# Side-chain replacements in a nanobody against an AbiEi antitoxin domain

Target, a bacterial AbiEi antitoxin C-terminal domain-containing protein: MSTAQNVREHVERNPVRRFISPASIPGSRRAVDCEMSRLAAAGEVVRVRKGLYWKGPKTRAGMPLPRPSEVALEIAGLGSGPSGLSAAQSLGLSTQVPAIEQVAVAGRVPAPIVGVRFVSRSIERRIAGLHPVEVALLEVLRAGPGVVEAPWSDVAGAARRLAESGAIRPELLAQQLARDYHVAARGRFDELGLDQAVRA

Starting binder, a 113-residue nanobody (VHH): QVQLQESGGGLVQPGGSLRLSCAASGTSGVLKFVGWYRQAPGKERELVASILSSGFTGYAESVEGRFTISRDNVKNTLYLQMNSLKPEDTAMYYCRDFLSGSWGQGTQVTVSS

Predicted complex (target, then binder):
Amino acid sequence: MSTAQNVREHVERNPVRRFISPASIPGSRRAVDCEMSRLAAAGEVVRVRKGLYWKGPKTRAGMPLPRPSEVALEIAGLGSGPSGLSAAQSLGLSTQVPAIEQVAVAGRVPAPIVGVRFVSRSIERRIAGLHPVEVALLEVLRAGPGVVEAPWSDVAGAARRLAESGAIRPELLAQQLARDYHVAARGRFDELGLDQAVRA
Amino acid sequence: QVQLQESGGGLVQPGGSLRLSCAASGTSGVLKFVGWYRQAPGKERELVASILSSGFTGYAESVEGRFTISRDNVKNTLYLQMNSLKPEDTAMYYCRDFLSGSWGQGTQVTVSS
């Protein structure tokens, strides 16, 4: 099977709304890059930046670009998630739409993305394998009541439901906060009362 | 308030694909913070994929790279595209709205030769 056919099959198998890295496709780099460029010209993918393509939905207006937050998560990796008002929005605790998405990354911030403001957090979030929902909760606890539209007690209810369903892992979050020296976030976490929810 | 209805399950051979759908209805049926769970016989229900209102997604390690969660806000529908299915993916699959705590009734996925 030719390199061009390998590239076409890889793209065809790739789900819509997912990124494609040409580096992951077998073949000479020149041949892979050439075919990826051809597919982009044909509207089968969109080139987001060097080495990164996007397979979006096809529309009459073409293939829309991914949201800045989607690009941010792809390049920031494990332990990343929304921060500040973006975190509150992500959890349904605010309806306000920030002009710039905030993204917390585990470790060094990546290359800039227009419309995204990165903040650096402990690498321990990546080591622990935190899910974006867990990052979002930690970031709401750091930011405090000012980023939520509902009473702060609604945050506790939401967190308990997440813990009961296994979407967040309270023991892991407590460990992150113990390492984080953010006294207010730790206090707010303790106020959530998640000890009892762990076994539900 | 929120009512969830899964569909798209079925019998498929190893390596095959399925697309699950979860339609939401009710007075507050806008899907914002939602996920897919699965429960195999004799096992605890586990979260396999989630999507935040901002569009951030998370996946269990066991399905990473094979499953894709997505949402259509116009149709108020959550999807789970499942590729490269394995026998260990056999389970009842449920969608959940995390804010209301509501569950769907589930749809069975069976992967066998």

Numbering is sequential along each chain and follows no antibody scheme. In the starting model, the binder's CDR2 lies against a largely nonpolar target patch that includes Leu73, Pro82, Val103 and Pro132. Its CDR1 and CDR3 meet target Leu91, Leu162 and neighbouring residues, while its framework Tyr37 hydrogen-bonds to target Ser165.

All structures and outcomes here are computed, and none has been tested experimentally. Each trial modifies the current lead, meaning the best design so far, and is compared with it.

## Trial 1: p.Phe33Trp and p.Leu99Phe

Next to the current lead, here the starting design, this double variant is predicted to bind far worse. Binder Phe33 in CDR1 originally touches target Leu91, Val133 and Leu162, and binder Leu99 in CDR3 also touches Leu91. The variant cannot be placed reliably on the target. Enlarging two side chains around the same leucine may crowd the site, but neither replacement can be blamed individually.

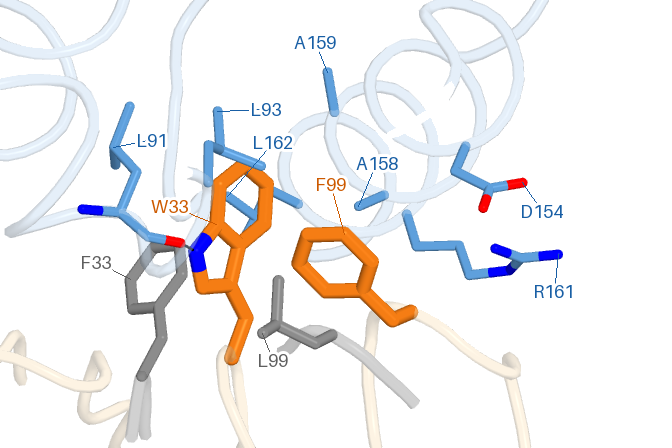
p.Phe33Trp and p.Leu99Phe near target Leu91, Ala158, Arg161 and Leu162, with old side chains in gray, new ones in orange and target residues in blue. Here and below, any dashes link polar atoms that lie close in one sampled model; a bond that most other predictions lack is treated as absent in the text.

## Trial 2: p.Gly58His

Under p.Gly58His, predicted affinity moves upward. Binder Gly58 in CDR2 only grazes target Pro132, whereas histidine rests against target His131. Adding a polar ring where there was no side chain plausibly extends the interface. The gain comes despite lost contacts from binder Phe33 to target Leu91 and binder Leu47 to target Ala167, and a lost hydrogen bond from binder Arg96 to target Ser165. His58 is carried forward.

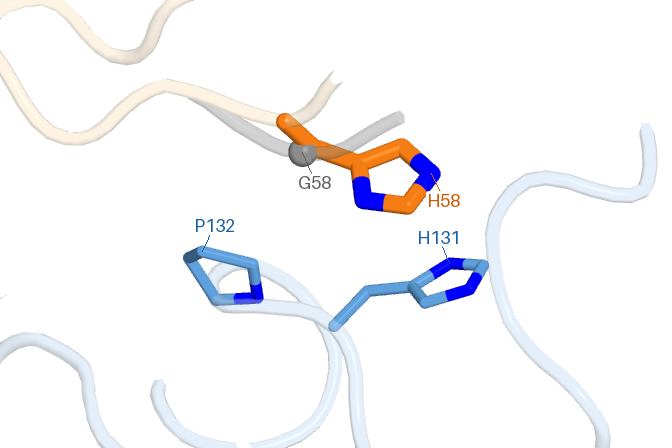
p.Gly58His beside target His131 and Pro132.

## Trial 3: p.Ser53Gly

The p.Ser53Gly variant shows much poorer predicted binding. In the current lead, binder Ser53 in CDR2 lightly brushes target Gln89 and Ser90. Glycine forms a backbone-to-backbone hydrogen bond with Ser90, and binder Phe33 and Leu47 recover their lost contacts. These gains do not explain the decline. One possibility is that glycine makes the loop too flexible. Ser53 stays.

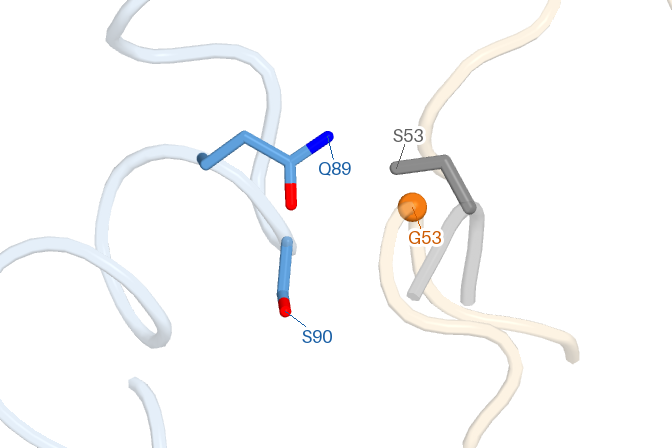
p.Ser53Gly beside target Gln89 and Ser90.

## Trial 4: p.Ile51Tyr and p.Phe56Asn

This variant should, by prediction, bind far less tightly than the current lead. Both positions are in the binder's CDR2, where Ile51 has no persistent target contact and Phe56 lies against target Ser69, Gly81, Pro82, Val103 and Pro132. No dependable complex emerges for the variant. Small, polar asparagine seems a poor substitute for a ring on this patch, although tyrosine at 51 could also disturb the loop. Neither is kept.

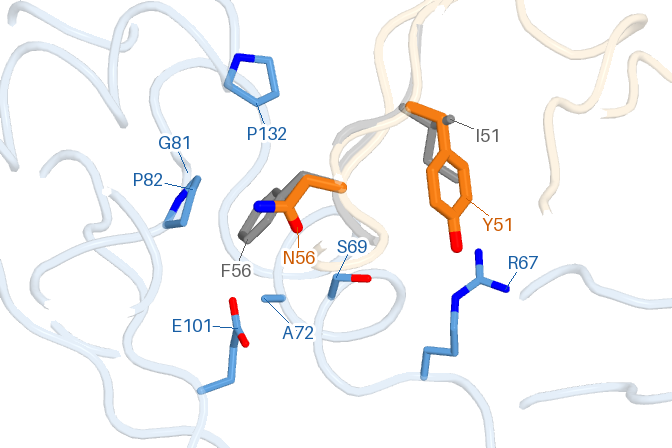
p.Ile51Tyr and p.Phe56Asn, overlaid on the earlier design's pose, near target Ser69, Gly81, Pro82 and Pro132.

## Trial 5: p.Phe98Ile

Next to the current lead, the p.Phe98Ile variant is predicted to bind better. Binder Phe98 in CDR3 contacts target Ala167, while isoleucine sits lightly against target Arg161, Leu162 and Ser165. Elsewhere, binder Leu47 regains target Ala167 and binder Phe56 reaches target Ser80. Because isoleucine's own contacts are faint, the benefit may come from a compact hydrophobic side chain letting the surrounding interface settle. Ile98 joins the lead.

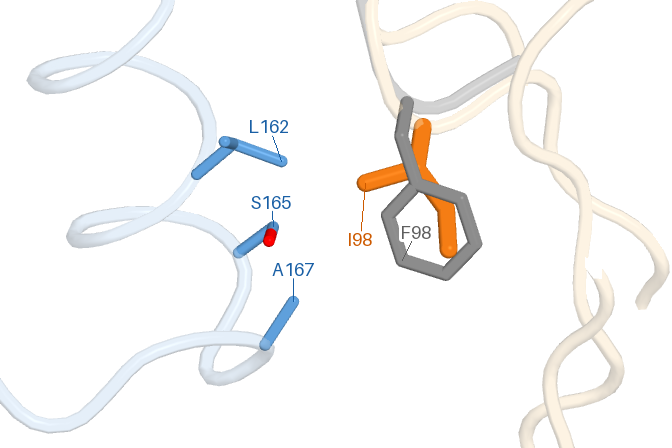
p.Phe98Ile near target Leu162, Ser165 and Ala167.

## Trial 6: p.Ser100Tyr

Under p.Ser100Tyr, predicted affinity drops sharply. Binder Ser100 in CDR3 has no consistent partner, and tyrosine merely skims target Arg161. Binder Ser54 and Thr68 gain hydrogen bonds to target Ser90 and Arg18, respectively, and binder Phe56 trades target Ser80 for Ser69. However, binder Tyr37 loses its hydrogen bond to the backbone of target Ser165. The bulky ring may shift the binder while adding little contact of its own. Ser100 stays.

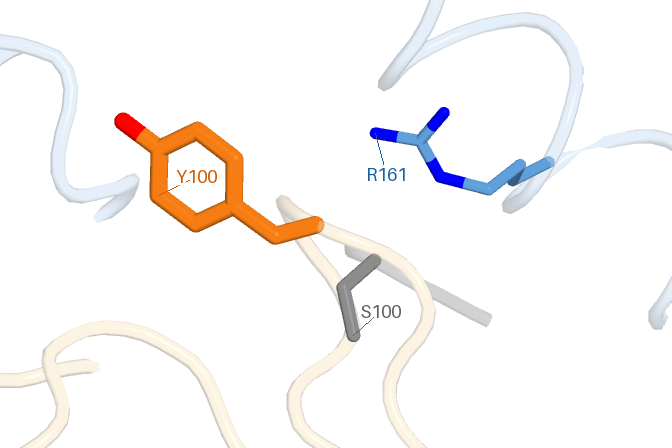
p.Ser100Tyr beside target Arg161.

## Trial 7: p.Ser53Gly with Ile98 present

On the updated lead, the p.Ser53Gly variant again shows much poorer predicted binding. A faint contact with target Ser90 once more becomes a backbone-to-backbone hydrogen bond. This time, binder Tyr37 loses its hydrogen bond to the target's Ser165 backbone, and binder His58 loses one to target His131. The repeated result suggests that serine supports the loop's shape in a way its direct contacts do not reveal, and it is retained.

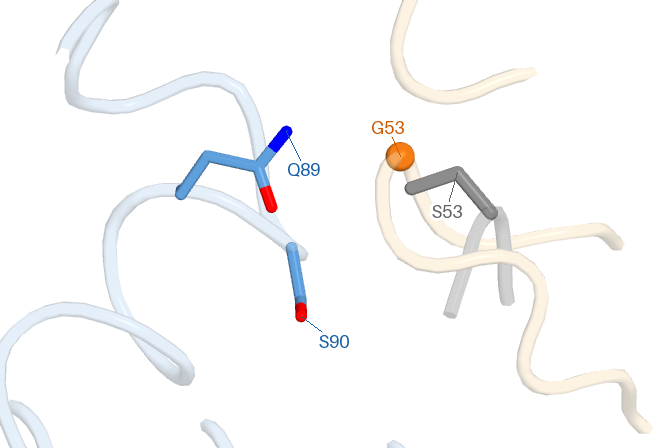
p.Ser53Gly near target Gln89 and Ser90.

## Trial 8: p.Leu52Gly and p.Tyr59Lys

This variant is expected to bind far less tightly than the current lead. Binder Leu52 in CDR2 nestles among target Pro82, Ser90, Pro132 and Val133, while Tyr59 in the same loop makes no lasting target contact. The variant's position on the target is uncertain. Removing leucine probably leaves a hydrophobic gap, but the effect of the new lysine cannot be separated from it. Both are discarded.

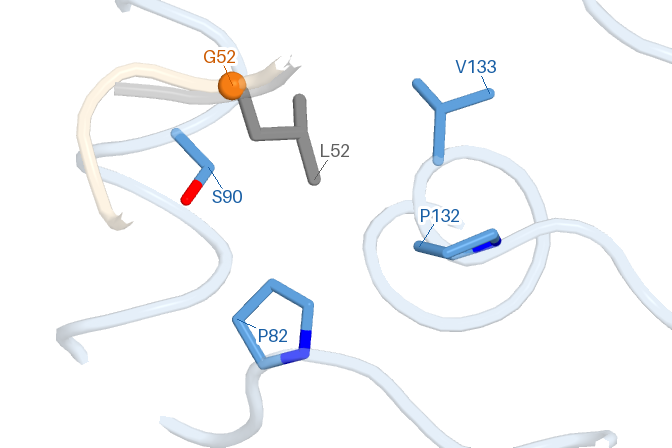
p.Leu52Gly, overlaid on the earlier design's pose, among target Pro82, Ser90, Pro132 and Val133.

## Trial 9: p.Phe33Val and p.Phe56Trp

Next to the current lead, this double variant binds better in the prediction. At binder position 33, valine keeps target Val133 and Leu162 but gives up Ala167. At position 56, tryptophan keeps target Leu73, Ser80, Gly81, Pro82, Val103 and Pro132 and adds Ala76. Binder Ile98 now sits firmly against target Leu162 and Ser165, and binder Ser54 hydrogen-bonds to target Ser90.

The larger ring may cover its patch more fully, while valine may make room for Ile98. The credit belongs to the pair, and both are carried forward.

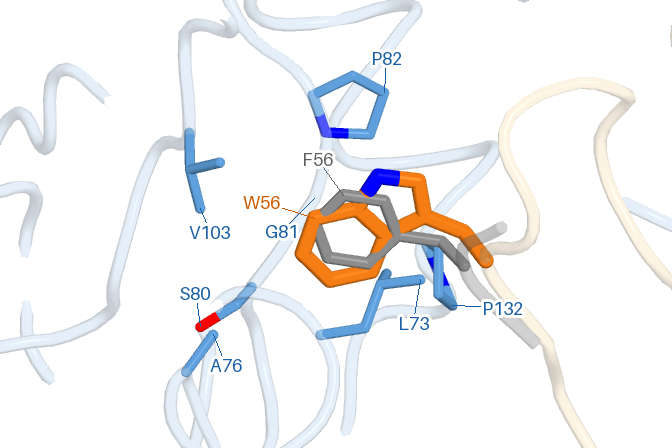
p.Phe56Trp among target Leu73, Ala76, Ser80, Gly81, Pro82, Val103 and Pro132.

## Trial 10: p.Gly55Leu

Under p.Gly55Leu, computed affinity moves downward. Binder Gly55 in CDR2 only just reaches target Leu73, and leucine makes a fuller contact with it. Binder Lys32 also gains target Leu91, and binder Leu52 and Ser53 gain target Ser90. In exchange, binder Ser54 loses its hydrogen bond to Ser90, binder Trp56 loses target Ala76, and binder Leu99 loses Leu91. Glycine may permit a turn that positions its neighbours well, and it stays.

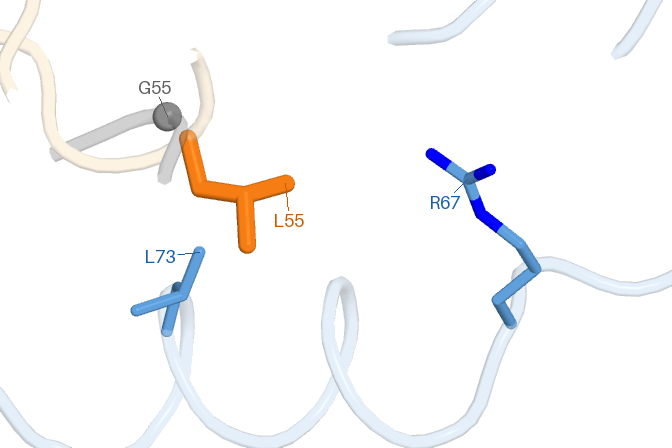
p.Gly55Leu near target Arg67 and Leu73.

## Trial 11: p.Ser100Gln and p.Gly101Asp

This CDR3 variant shows poorer predicted binding. Binder Ser100 now grazes target Arg161, while Gly101 has no regular partner, and neither new side chain engages the target steadily. Binder Val33 gains target Leu91, and binder Leu52 and Ser53 gain interactions with target Ser90, but binder Lys32 loses target Gly92 and binder Trp56 loses target Ala76. The cause is unclear and may be an indirect change in loop shape. The lead is unchanged.

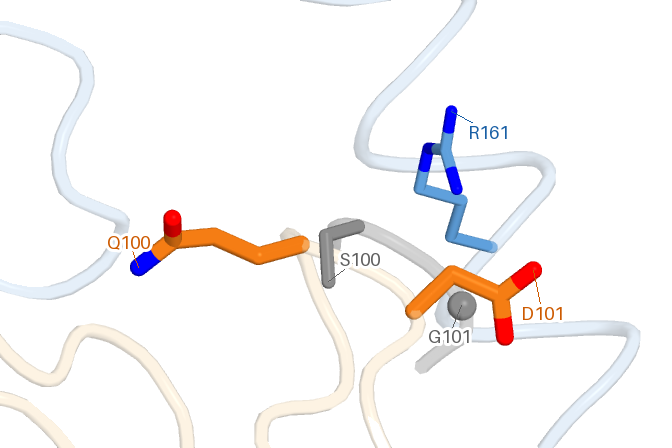
p.Ser100Gln and p.Gly101Asp near target Arg161.

## Trial 12: p.Leu99Val

The p.Leu99Val variant is expected to bind much less tightly than the current lead. Binder Leu99 spans target Leu91, Ala158 and Leu162, and its backbone hydrogen-bonds to target Arg161. Valine keeps that bond and Ala158 but reaches neither leucine. Binder Arg96 and Ile98 also lose target Ser165, and binder Trp56 loses target Ala76, despite gains around target Gln89 to Leu91. Valine appears too short for this hydrophobic site, so Leu99 stays.

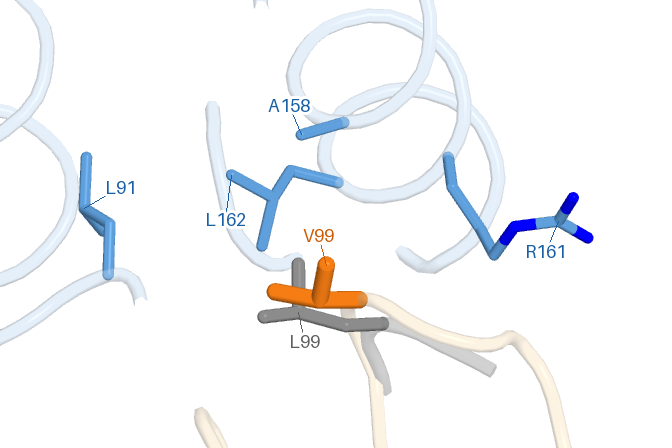
p.Leu99Val among target Leu91, Ala158, Arg161 and Leu162.

## Trial 13: p.Trp56Glu

Next to the current lead, the p.Trp56Glu variant is predicted to bind far worse. Binder Trp56 covers the target patch that includes Leu73, Ala76, Pro82 and Val103, whereas the glutamate variant yields no trustworthy binding geometry. Losing the ring and bringing a charge onto a mostly nonpolar surface are both likely to be costly. This single replacement supports the suspicion about asparagine in trial 4. Trp56 stays.

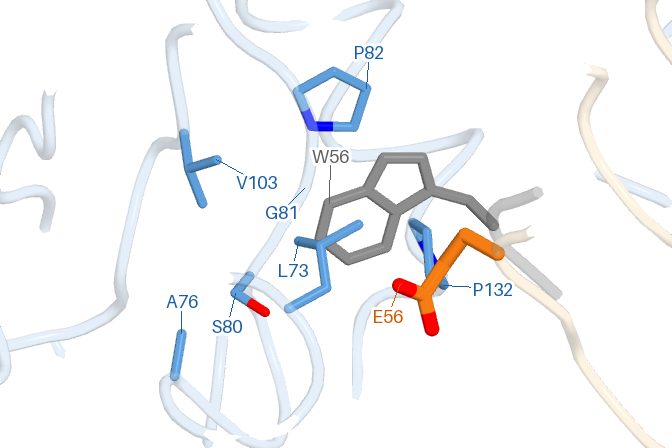
p.Trp56Glu among target Leu73, Ala76, Pro82, Val103 and Pro132.

## Trial 14: p.Ile98Thr

Under p.Ile98Thr, predicted affinity falls steeply. Binder Ile98 contacts target Leu162, Ser165 and Ala167, and threonine retains only Leu162. Binder Tyr37 also loses its hydrogen bond to the target's Ser165 backbone. Threonine branches like isoleucine but is smaller and more polar. Taken with trial 5, this suggests that the site prefers a medium-sized hydrophobic side chain. Ile98 stays.

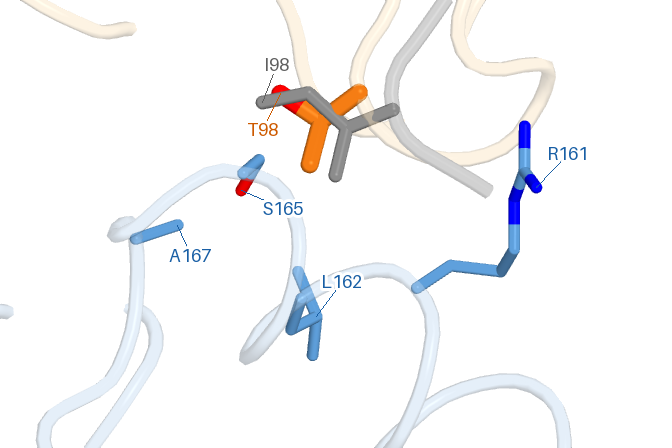
p.Ile98Thr near target Arg161, Leu162, Ser165 and Ala167.

## Trial 15: p.Val33Tyr

The p.Val33Tyr variant shows much poorer predicted binding. Tyrosine keeps valine's contacts with target Val133 and Leu162 and adds Ala167. However, binder Ile98 loses target Leu162 and Ser165, and binder Leu52 trades target Pro82 for Ser90. The ring may compete with Ile98 for space, and its hydroxyl may be a further burden, since earlier leads accommodate phenylalanine here. Val33 stays.

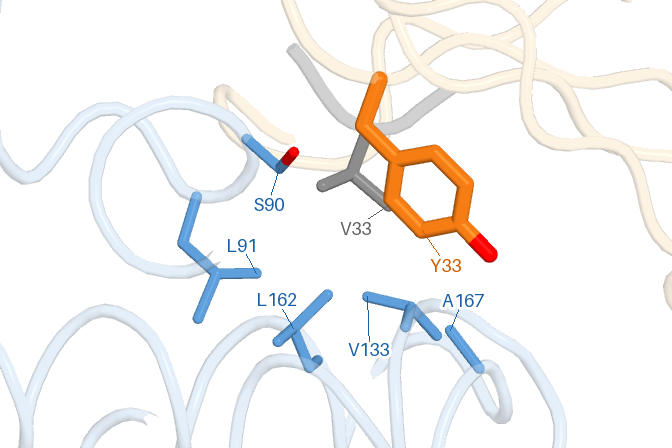
p.Val33Tyr near target Ser90, Leu91, Val133, Leu162 and Ala167.

## The resulting design

The overall best design comes from trial 9 and carries p.Phe33Val, p.Phe56Trp, p.Gly58His and p.Phe98Ile. It is predicted to bind far better than the starting nanobody, and its interface is modelled with confidence.

Final sequence: QVQLQESGGGLVQPGGSLRLSCAASGTSGVLKVVGWYRQAPGKERELVASILSSGWTHYAESVEGRFTISRDNVKNTLYLQMNSLKPEDTAMYYCRDILSGSWGQGTQVTVSS

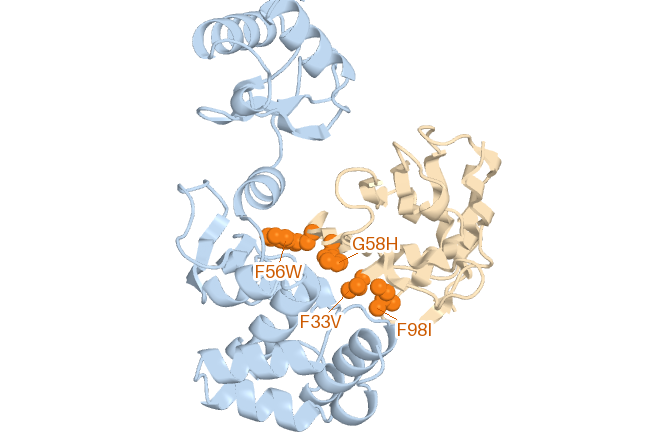
The whole final complex, with the target in pale blue, the binder in pale orange and side chains that differ from the start as orange spheres.

## What this target wants from a binder

The predictions favor hydrophobic side chains of suitable size in two regions. In CDR2, they favor a large aromatic at binder position 56, with tryptophan covering the target patch around Leu73, Ala76, Pro82 and Val103. Beside it, binder Leu52 meets target Pro82 and Val133, although its importance is tested only in a pair. Around target Leu162, the favored binder residues are aliphatic: compact Val33, medium-sized Ile98, and Leu99, which is long enough to reach target Leu91 as well.

Polar contacts complete the modelled interface. Binder His58 pairs with target His131, binder Ser54 with target Ser90, binder Tyr37 with the target's Ser165 backbone, and the binder's Leu99 backbone with target Arg161. The predictions also favor keeping binder Ser53, Gly55 and Ser100, whose direct contacts are at most faint.

Among binder replacements, they argue against a charged or small polar residue at 56, glycine at 53, leucine at 55, threonine at 98, valine at 99, and tyrosine at 33 or 100. An added contact is no guarantee of better predicted binding, especially when neighbouring residues lose theirs.